The starting design is an 86-residue helical minibinder that sits against a largely hydrophobic surface of aspartate-semialdehyde dehydrogenase from Bacteroidota. All structures and binding outcomes here are computer predictions, not measurements.

Target: MVVSTYQSVTGTGKAAVDQLNAEIENTVKGMDNISVKKVYPYEIFKNALPQCDVFDESDYTKEELKLMREPLKIMGDDAFQLTATAVRVPVQGGHSESVNIEFENDFELDEVKKILSETPGVIVQDDVANQIYPMPLYSEGKDEVFVGRIRRDPSQPNTLNCWIVADNLRKGAATNTIQIAEYLVKKGWA

Starting design: SIRPKLFIIFLLFFDFDKNTVEELKGMAEALRKIARELKEKGSGEETEKWKNIVRRLADVIEEYAEEKPGAEEVFRLIREVRNILN

Computed backbone of the complex, before any changes:
């Protein structure tokens, strides 16, 4: 499983939101950002920082290590592997994730979409002909997890690509994950 | 089966560190409900995978609750989840 995240400045806190807003204001006024108080090592507006939280001796960030370790610990599949790159972007509405996931067995794409569409707390936004896909701007303030761009990866067997967006500040994001598990168990879908 | 493995995509938004004791309690209550449903389903390959996922979710919730004052009801609920699944 390969994950790339595009994470809101709100995940860092108020000072990061203040940095972004100050950088936007200065840019609109034709001013530089040299004097802006920064919580990030660089300007965040017009930028992408491939660093969320601090690095350790592994050359991974603590955020990347959490992404790689916690889901696998919960799933308990020692053969299942995950690597992650966590990127800070000039966004306030939530976290976005590009996900490439290889399944052990083949799957039907329509079945995956049906499961996701029927899952409470999950909204499928997937119509590329009409530019329908999840975006953090439109997920802000919502409890649902938005999934779209659901398609096969032609480079590998049994592999799915998708795009996932959720508001990282919504209370009960972890509770929503448990409720998703409840639904999947109730339906007995295997 | 894809269903237990598909669940992993939702774990990517999981942030137990930021949860209050009341949120952890709510999660533990939901796990107890799931544990009862899994017990009713009995045994089978998919059901056993879900039982193990629920046990590991209970362990993670307990770990984060140990760092928080006033978590006694969370610990009680987690013990119930484990007892139901035994």
């Amino acid at each position: 499983m390969v994950v790339s995240t595009y994470q809101s400045v709100t995940g860092t806190g108020k000072a990061a939101v203040d940095q972004l807003n100050a950088e936007i204001e200065n840019t609109v006024k034709g001013m530089d950002n040299i004097s802006v108080k920064k919580v990030y090592p660089y300007e965040i507006f017009k930028n992408a920082l491939p660093q969320c939280d601090v690095f350790d001796e592994s050359d991974y960030t603590k955020e990347e290590l959490k992404l790689m370790r916690e889901p696998l610990k919960i799933m308990g599949d020692d053969a299942f592997q995950l690597t992650a790159t966590a990127v800070r972007v000039p966004v306030q509405g939530g976290h976005s994730e590009s996900v490439n996931i290889e399944f052990e067995n083949d799957f039907e794409l329509d079945e995956v979409k049906k499961i996701l569409s029927e899952t409470p707390g999950v909204i499928v936004q997937d119509d590329v002909a009409n530019q329908i896909y999840p975006m953090p701007l439109y997920s802000e303030g919502k409890d649902e997890v938005f999934v779209g761009r659901i398609r096969r990866d032609p480079s590998q067997p049994n592999t799915l690509n998708c795009w996932i967006v959720a508001d990282n500040l919504r209370k009960g994001a972890a509770t929503n994950t448990i409720q998703i598990a409840e639904y999947l168990v109730k339906k007995g879908w295997a | 089966s894809i269903r237990p493995k598909l669940f992993i995509i939702f774990l990517l938004f999981f942030d137990f560190d930021k949860n209050t004791v009341e949120e952890l309690k709510g999660m533990a209550e939901a796990l107890r409900k799931i544990a009862r449903e899994l017990k009713e389903k009995g045994s089978g390959e998919e059901t056993e995978k879900w039982k193990n996922i629920v046990r590991r979710l209970a362990d993670v919730i307990e770990e984060y609750a140990e760092e928080k004052p006033g978590a006694e009801e969370v610990f009680r609920l987690i013990r119930e989840v484990r007892n139901i699944l035994n």

The binder's first helix lays nonpolar side chains across the target's strands and neighbouring helices. Its second follows the target helix bearing Ile178, Glu182 and Val185, and its third covers target Ile74 and Met75. Each trial swaps binder residues in the best design so far, called the reference, and is judged against it.

Trial 1 swaps isoleucine 2 to phenylalanine, and predicted binding is essentially unchanged. At the start of the first helix, the ring keeps target Phe103 and Phe107 and also reaches Glu111, Val112 and Ile115. Binder Leu6 loses target Val112, which may offset the gain. The reference stays.

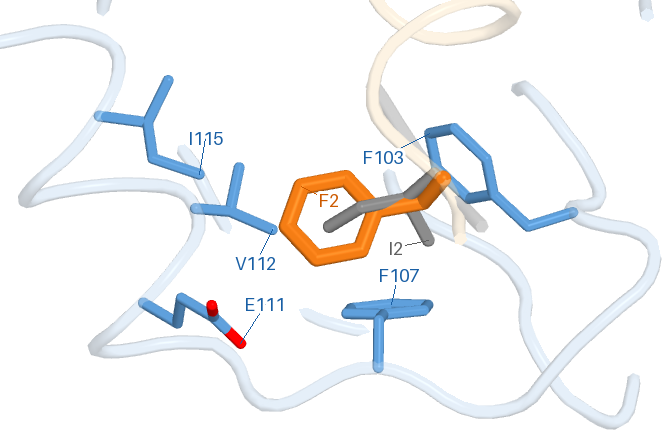
Isoleucine 2 (old side chain, gray) to phenylalanine (new, orange), with target Phe103, Phe107, Val112 and Ile115 in blue. Here and below, any dashes link polar atoms that lie close in one sampled model; the text follows the consensus of the predictions, so the two can differ.

Trial 2, phenylalanine 7 to valine, is predicted to diminish binding. The first-helix ring spans target Thr177, Ala181 and Leu184, whereas valine reaches only Ala181. It is probably too short to fill the space, and Phe7 remains.

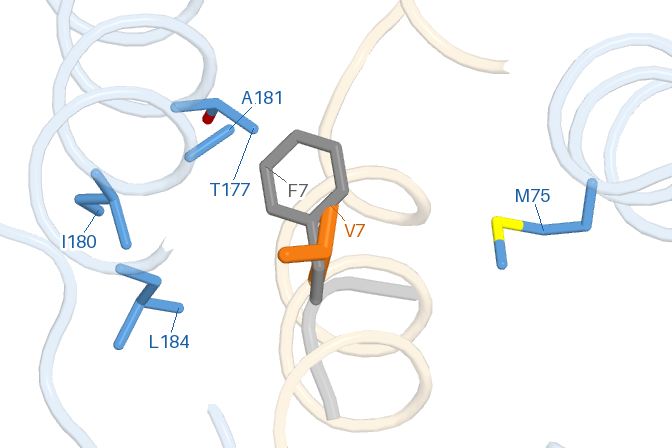
Phenylalanine 7 to valine, beside target Thr177, Ala181 and Leu184.

In trial 3, glutamate 37 to isoleucine makes predicted binding stronger. The glutamate, on the second helix, puts a negative charge close to target Glu182. Isoleucine instead rests against that residue and target Lys186, plausibly trading repulsion for nonpolar contact. This variant becomes the reference.

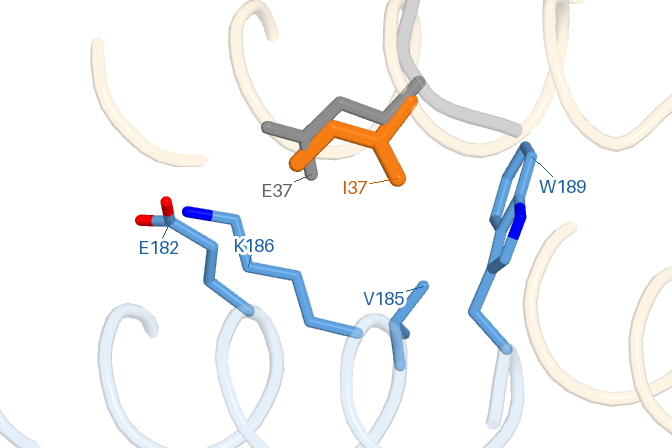
Glutamate 37 to isoleucine, near target Glu182 and Lys186.

Trial 4 swaps isoleucine 53 to alanine, and predicted binding is much weaker. From the third helix, isoleucine presses against target Met75, while alanine only grazes it and Ile74. Lost hydrophobic cover is a likely cause, and the swap is dropped.

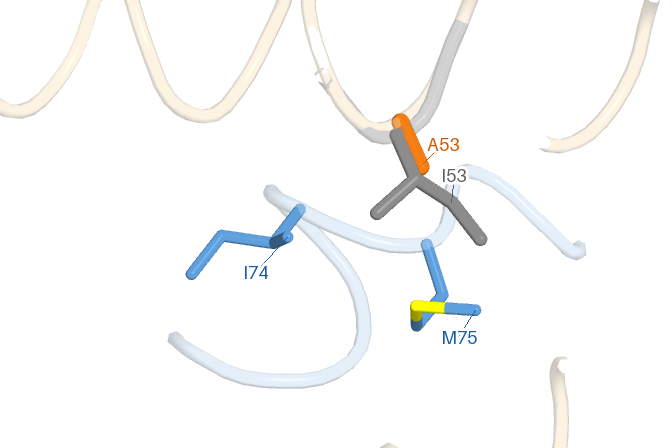
Isoleucine 53 to alanine, facing target Ile74 and Met75.

Trial 5 pairs isoleucine 2 to leucine with arginine 3 to leucine, leaving predicted binding about level. Binder Leu2 still meets target Phe103 and Phe107. Position 3 keeps target Ile115 and exchanges Gly188 for Leu184 and Lys187. The rearranged contacts bring no evident advantage, so the reference stands.

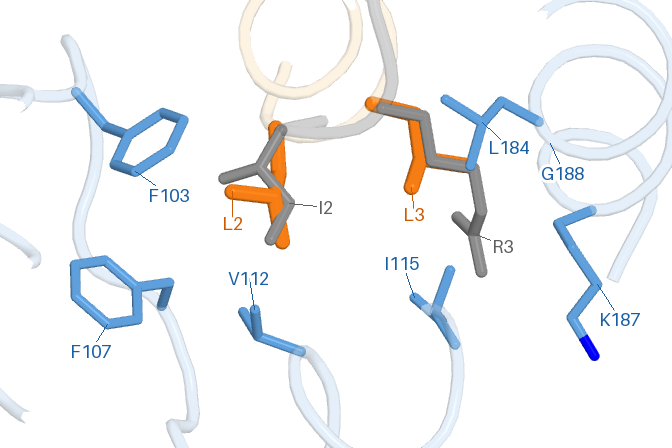
Isoleucine 2 and arginine 3, each to leucine, among target Phe103, Phe107, Ile115 and Leu184.

In trial 6, phenylalanine 10 to leucine is predicted to diminish binding. This first-helix ring occupies a pocket formed by target Leu116, Val122, Val145 and Ile180. Leucine picks up target Ile164 but loses Leu116 and Val122, suggesting that the pocket needs reach as well as nonpolar character. Phe10 stays.

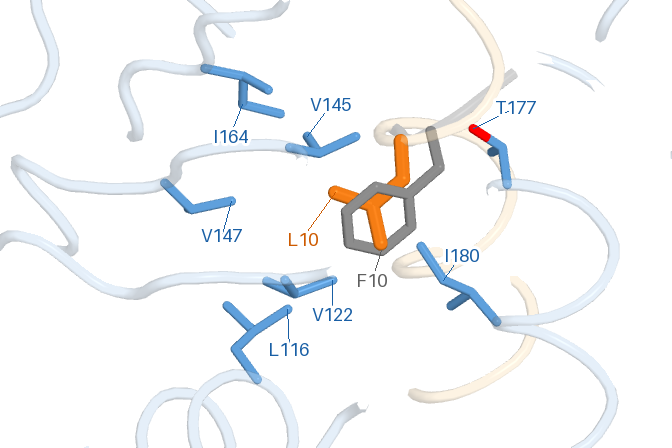
Phenylalanine 10 to leucine, amid target Leu116, Val122, Val145 and Ile180.

Trial 7 combines leucine 6 to glutamine, phenylalanine 13 to serine and methionine 27 to glutamate. Predicted binding is far weaker, and the set is discarded. In the reference, Leu6 touches target Phe103 and Leu116, Phe13 lies across the target's strands, and Met27 covers target Ala174 and Ile178. The variant cannot be placed reliably, so its contacts are unknown. Making these nonpolar sites polar is a plausible cause, though no single swap can be blamed.

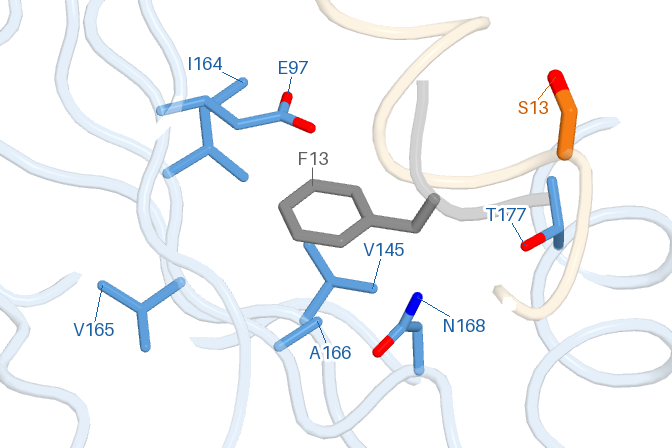
Phenylalanine 13 to serine, overlaid on the reference pose, with target Glu97, Ile164 and Ala166.

Trial 8 swaps leucine 6 to tryptophan, alanine 30 to asparagine and lysine 41 to valine, which together are predicted to diminish binding sharply. The binder shifts, and position 6 leaves target Phe103 and Leu116 for Met75. On the second helix, position 30 trades target Ile178 for a hydrogen bond to the Ala174 backbone, and position 41 moves from target Trp189 to Val185. Tryptophan may be too bulky, but its effect is not isolated. None is kept.

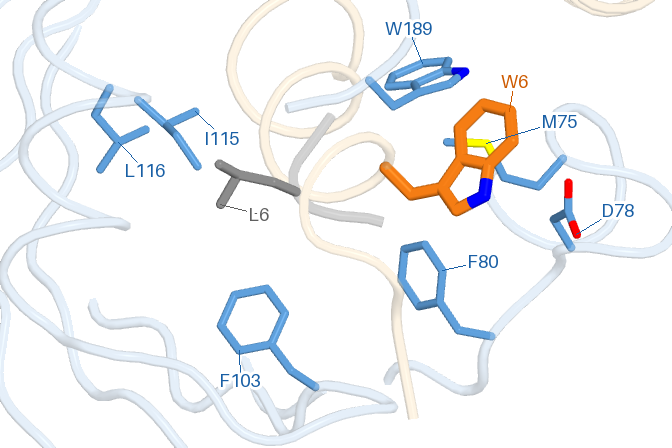
Leucine 6 to tryptophan, with target Met75, Phe103 and Leu116.

With trial 9, isoleucine 2 to glutamate, predicted binding hardly moves. Glutamate gives up target Phe103, Phe107 and Ile115 and merely brushes Asn105. This tip of the binder therefore seems to contribute little. The reference is unchanged.

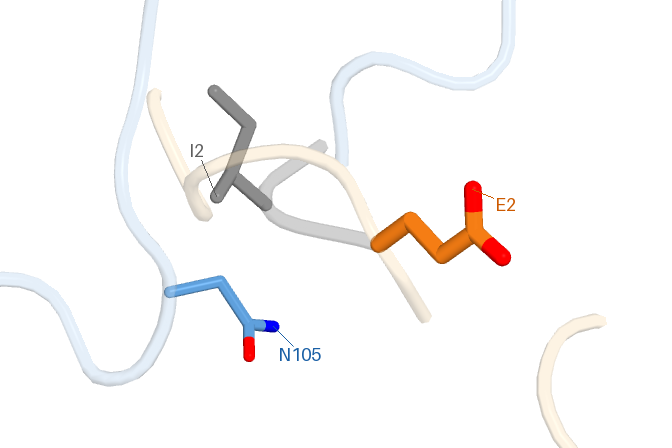
Isoleucine 2 to glutamate near target Asn105, with the old binder overlaid on the new pose.

Trial 10 swaps methionine 27 to serine, leucine 38 to methionine and leucine 57 to alanine, giving much weaker predicted binding. Position 38 keeps target Val185, but binder Ser27 and Ala57 scarcely reach target Ala174 and Ile74, respectively, where their predecessors fit closely. Shortening side chains on both the second and third helices probably leaves gaps. The set is rejected.

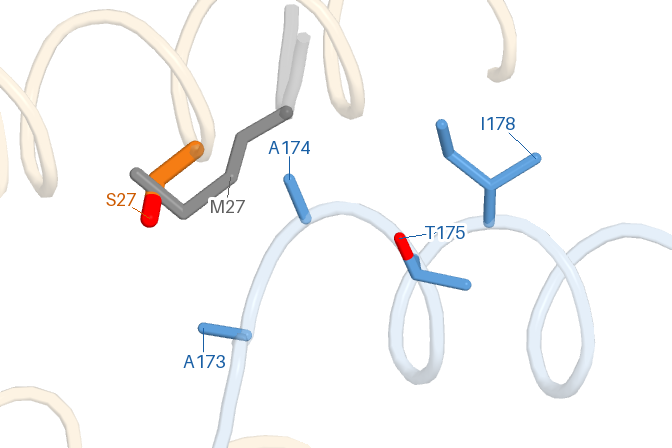
Methionine 27 to serine, beside target Ala174, Thr175 and Ile178.

Trial 11, arginine 3 to phenylalanine with isoleucine 8 to alanine, is predicted to boost binding. The ring retains target Ile115 and Gly188 and adds Leu184 and Lys187. Further along the first helix, alanine keeps target Met75 and Phe80 but releases Met1 and Pro71. Broader cover at position 3, less crowding at position 8, or both could be responsible. The pair enters the reference.

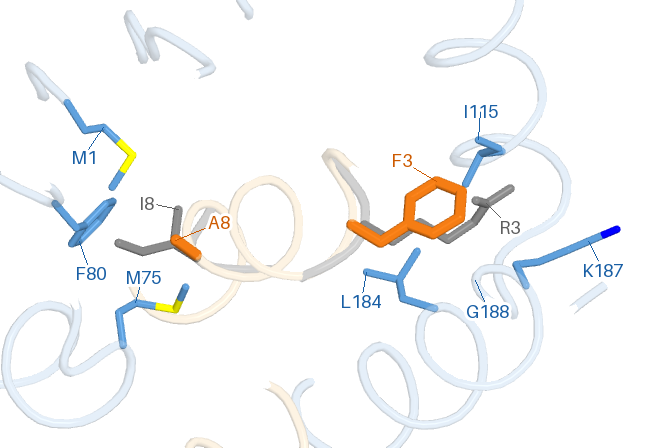
Arginine 3 to phenylalanine and isoleucine 8 to alanine, with target Met75, Phe80, Ile115 and Leu184.

Trial 12 swaps phenylalanine 14 to leucine, and predicted binding is stronger. In the loop after the first helix, leucine keeps target Ala174 and Thr177 but loses Ile178, which binder Leu57 now touches. A smaller residue may let its neighbours settle, although the contacts do not clearly explain the gain. The swap is carried forward.

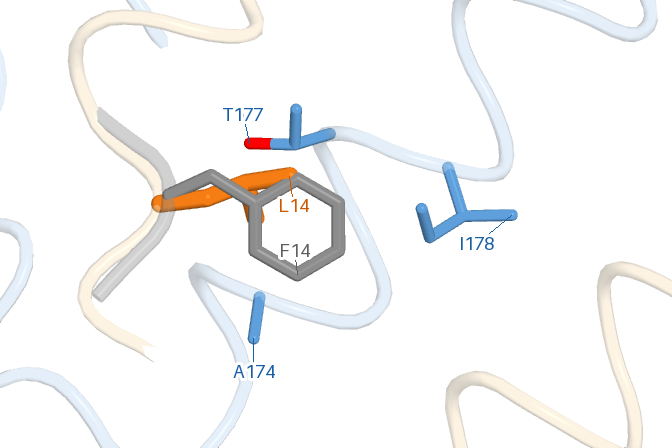
Phenylalanine 14 to leucine, next to target Ala174, Thr177 and Ile178.

Trial 13 combines phenylalanine 7 to valine, asparagine 19 to histidine and glutamate 23 to leucine, and is predicted to diminish binding greatly. Loop position 19 still skims target Ala174, and position 23 still meets target Lys171. Valine keeps target Ala181 and even adds Met75 and Leu184, so these contacts do not account for the loss. Trial 2 makes valine a suspect without clearing the other swaps. The reference holds.

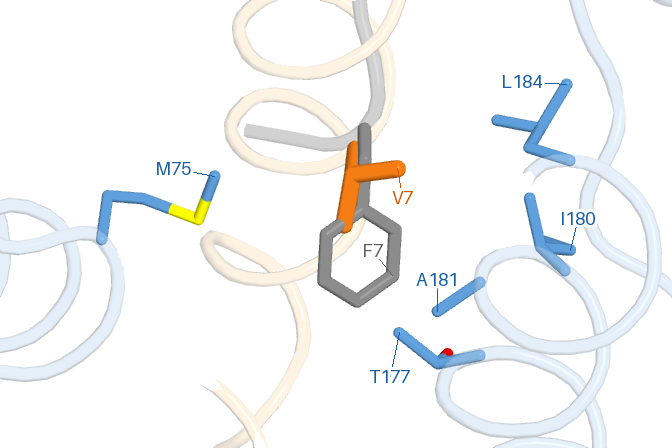
Phenylalanine 7 to valine, among target Met75, Ala181 and Leu184.

In trial 14, phenylalanine 13 to histidine and lysine 41 to isoleucine leave predicted binding much the same. Histidine preserves most of the ring's contacts with the target's strands and hydrogen bonds to target Glu97, perhaps compensating for its greater polarity. Position 41 stays on target Trp189. Neither swap is adopted.

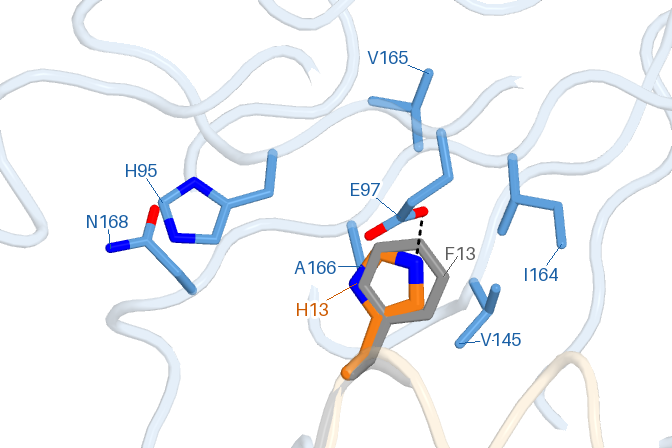
Phenylalanine 13 to histidine, over target His95, Glu97, Ile164 and Ala166.

Trial 15 swaps alanine 30 to glycine, isoleucine 37 to leucine and leucine 57 to phenylalanine. The combination is predicted to boost binding. Glycine nearly loses target Ile178, leucine meets target Lys186 as well as Glu182 and Trp189, and phenylalanine puts a larger side chain against target Ile74 and Ile178. A closer fit at 37 or 57 is plausible, but the effects cannot be separated. All three join the reference.

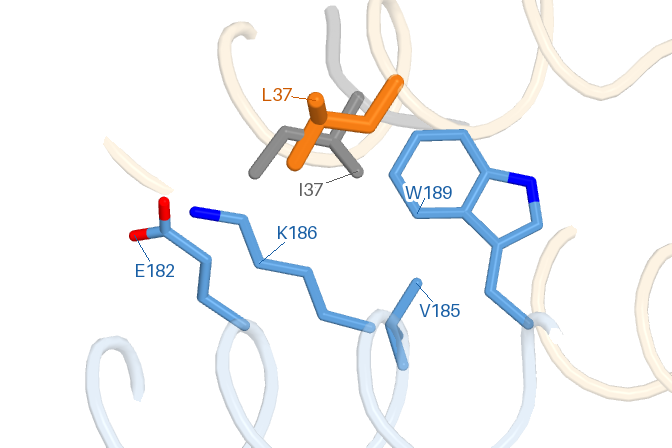
Isoleucine 37 to leucine, alongside target Glu182, Lys186 and Trp189.

Trial 16 pairs leucine 12 to phenylalanine with tyrosine 64 to glutamate, and predicted binding is weaker. The first-helix ring keeps target Met1, Val3 and Glu97 and adds Leu67, Pro71 and Leu82. On the third helix, glutamate loses tyrosine's hydrogen bonds to target Arg69 and Glu70 and finds no stable partner. That loss, or crowding at position 12, may outweigh the extra contact. Both swaps are dropped.

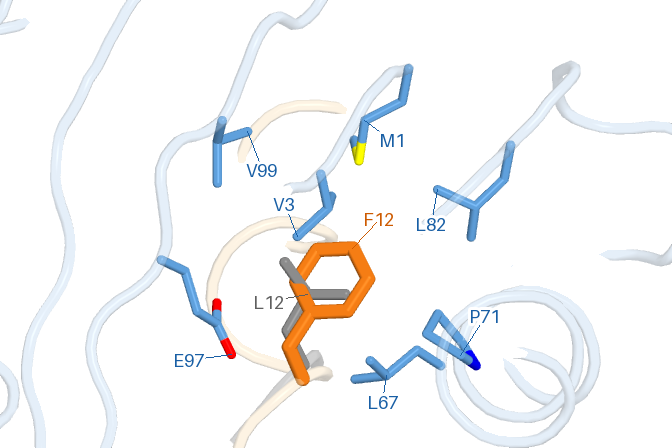
Leucine 12 to phenylalanine, amid target Met1, Val3, Leu67, Pro71 and Leu82.

The best design is the one from trial 15, with far stronger predicted binding than the start. It carries Phe3, Ala8, Leu14, Gly30, Leu37 and Phe57.

Final design: SIFPKLFAIFLLFLDFDKNTVEELKGMAEGLRKIARLLKEKGSGEETEKWKNIVRRFADVIEEYAEEKPGAEEVFRLIREVRNILN

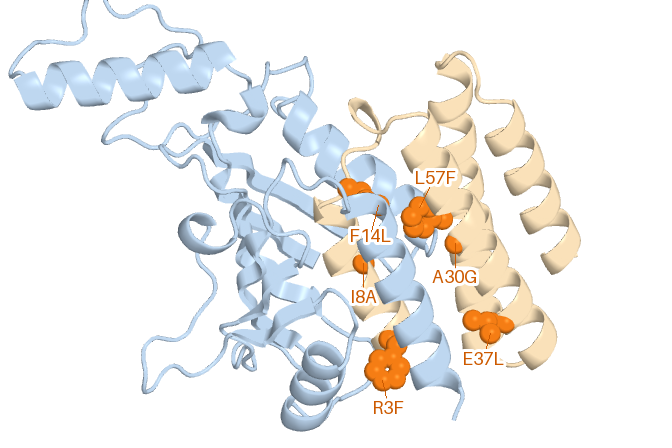
The final complex, with the target pale blue, the binder pale orange and side chains that differ from the start as orange spheres.

Against this target, the predictions favor a hydrophobic face with each side chain sized to its site. Single swaps support phenylalanine at binder positions 7 and 10, isoleucine at 53, leucine over phenylalanine at 14, and an aliphatic residue at 37. Grouped swaps give less direct support to Phe3 with Ala8, to Phe57, and to keeping Leu6, Met27, Tyr64 and a ring at 13. Position 2 tolerates varied chemistry. The predictions disfavor an acidic residue at 37 beside target Glu182, smaller side chains at 7, 10 or 53, and making several nonpolar contact residues short or polar at once.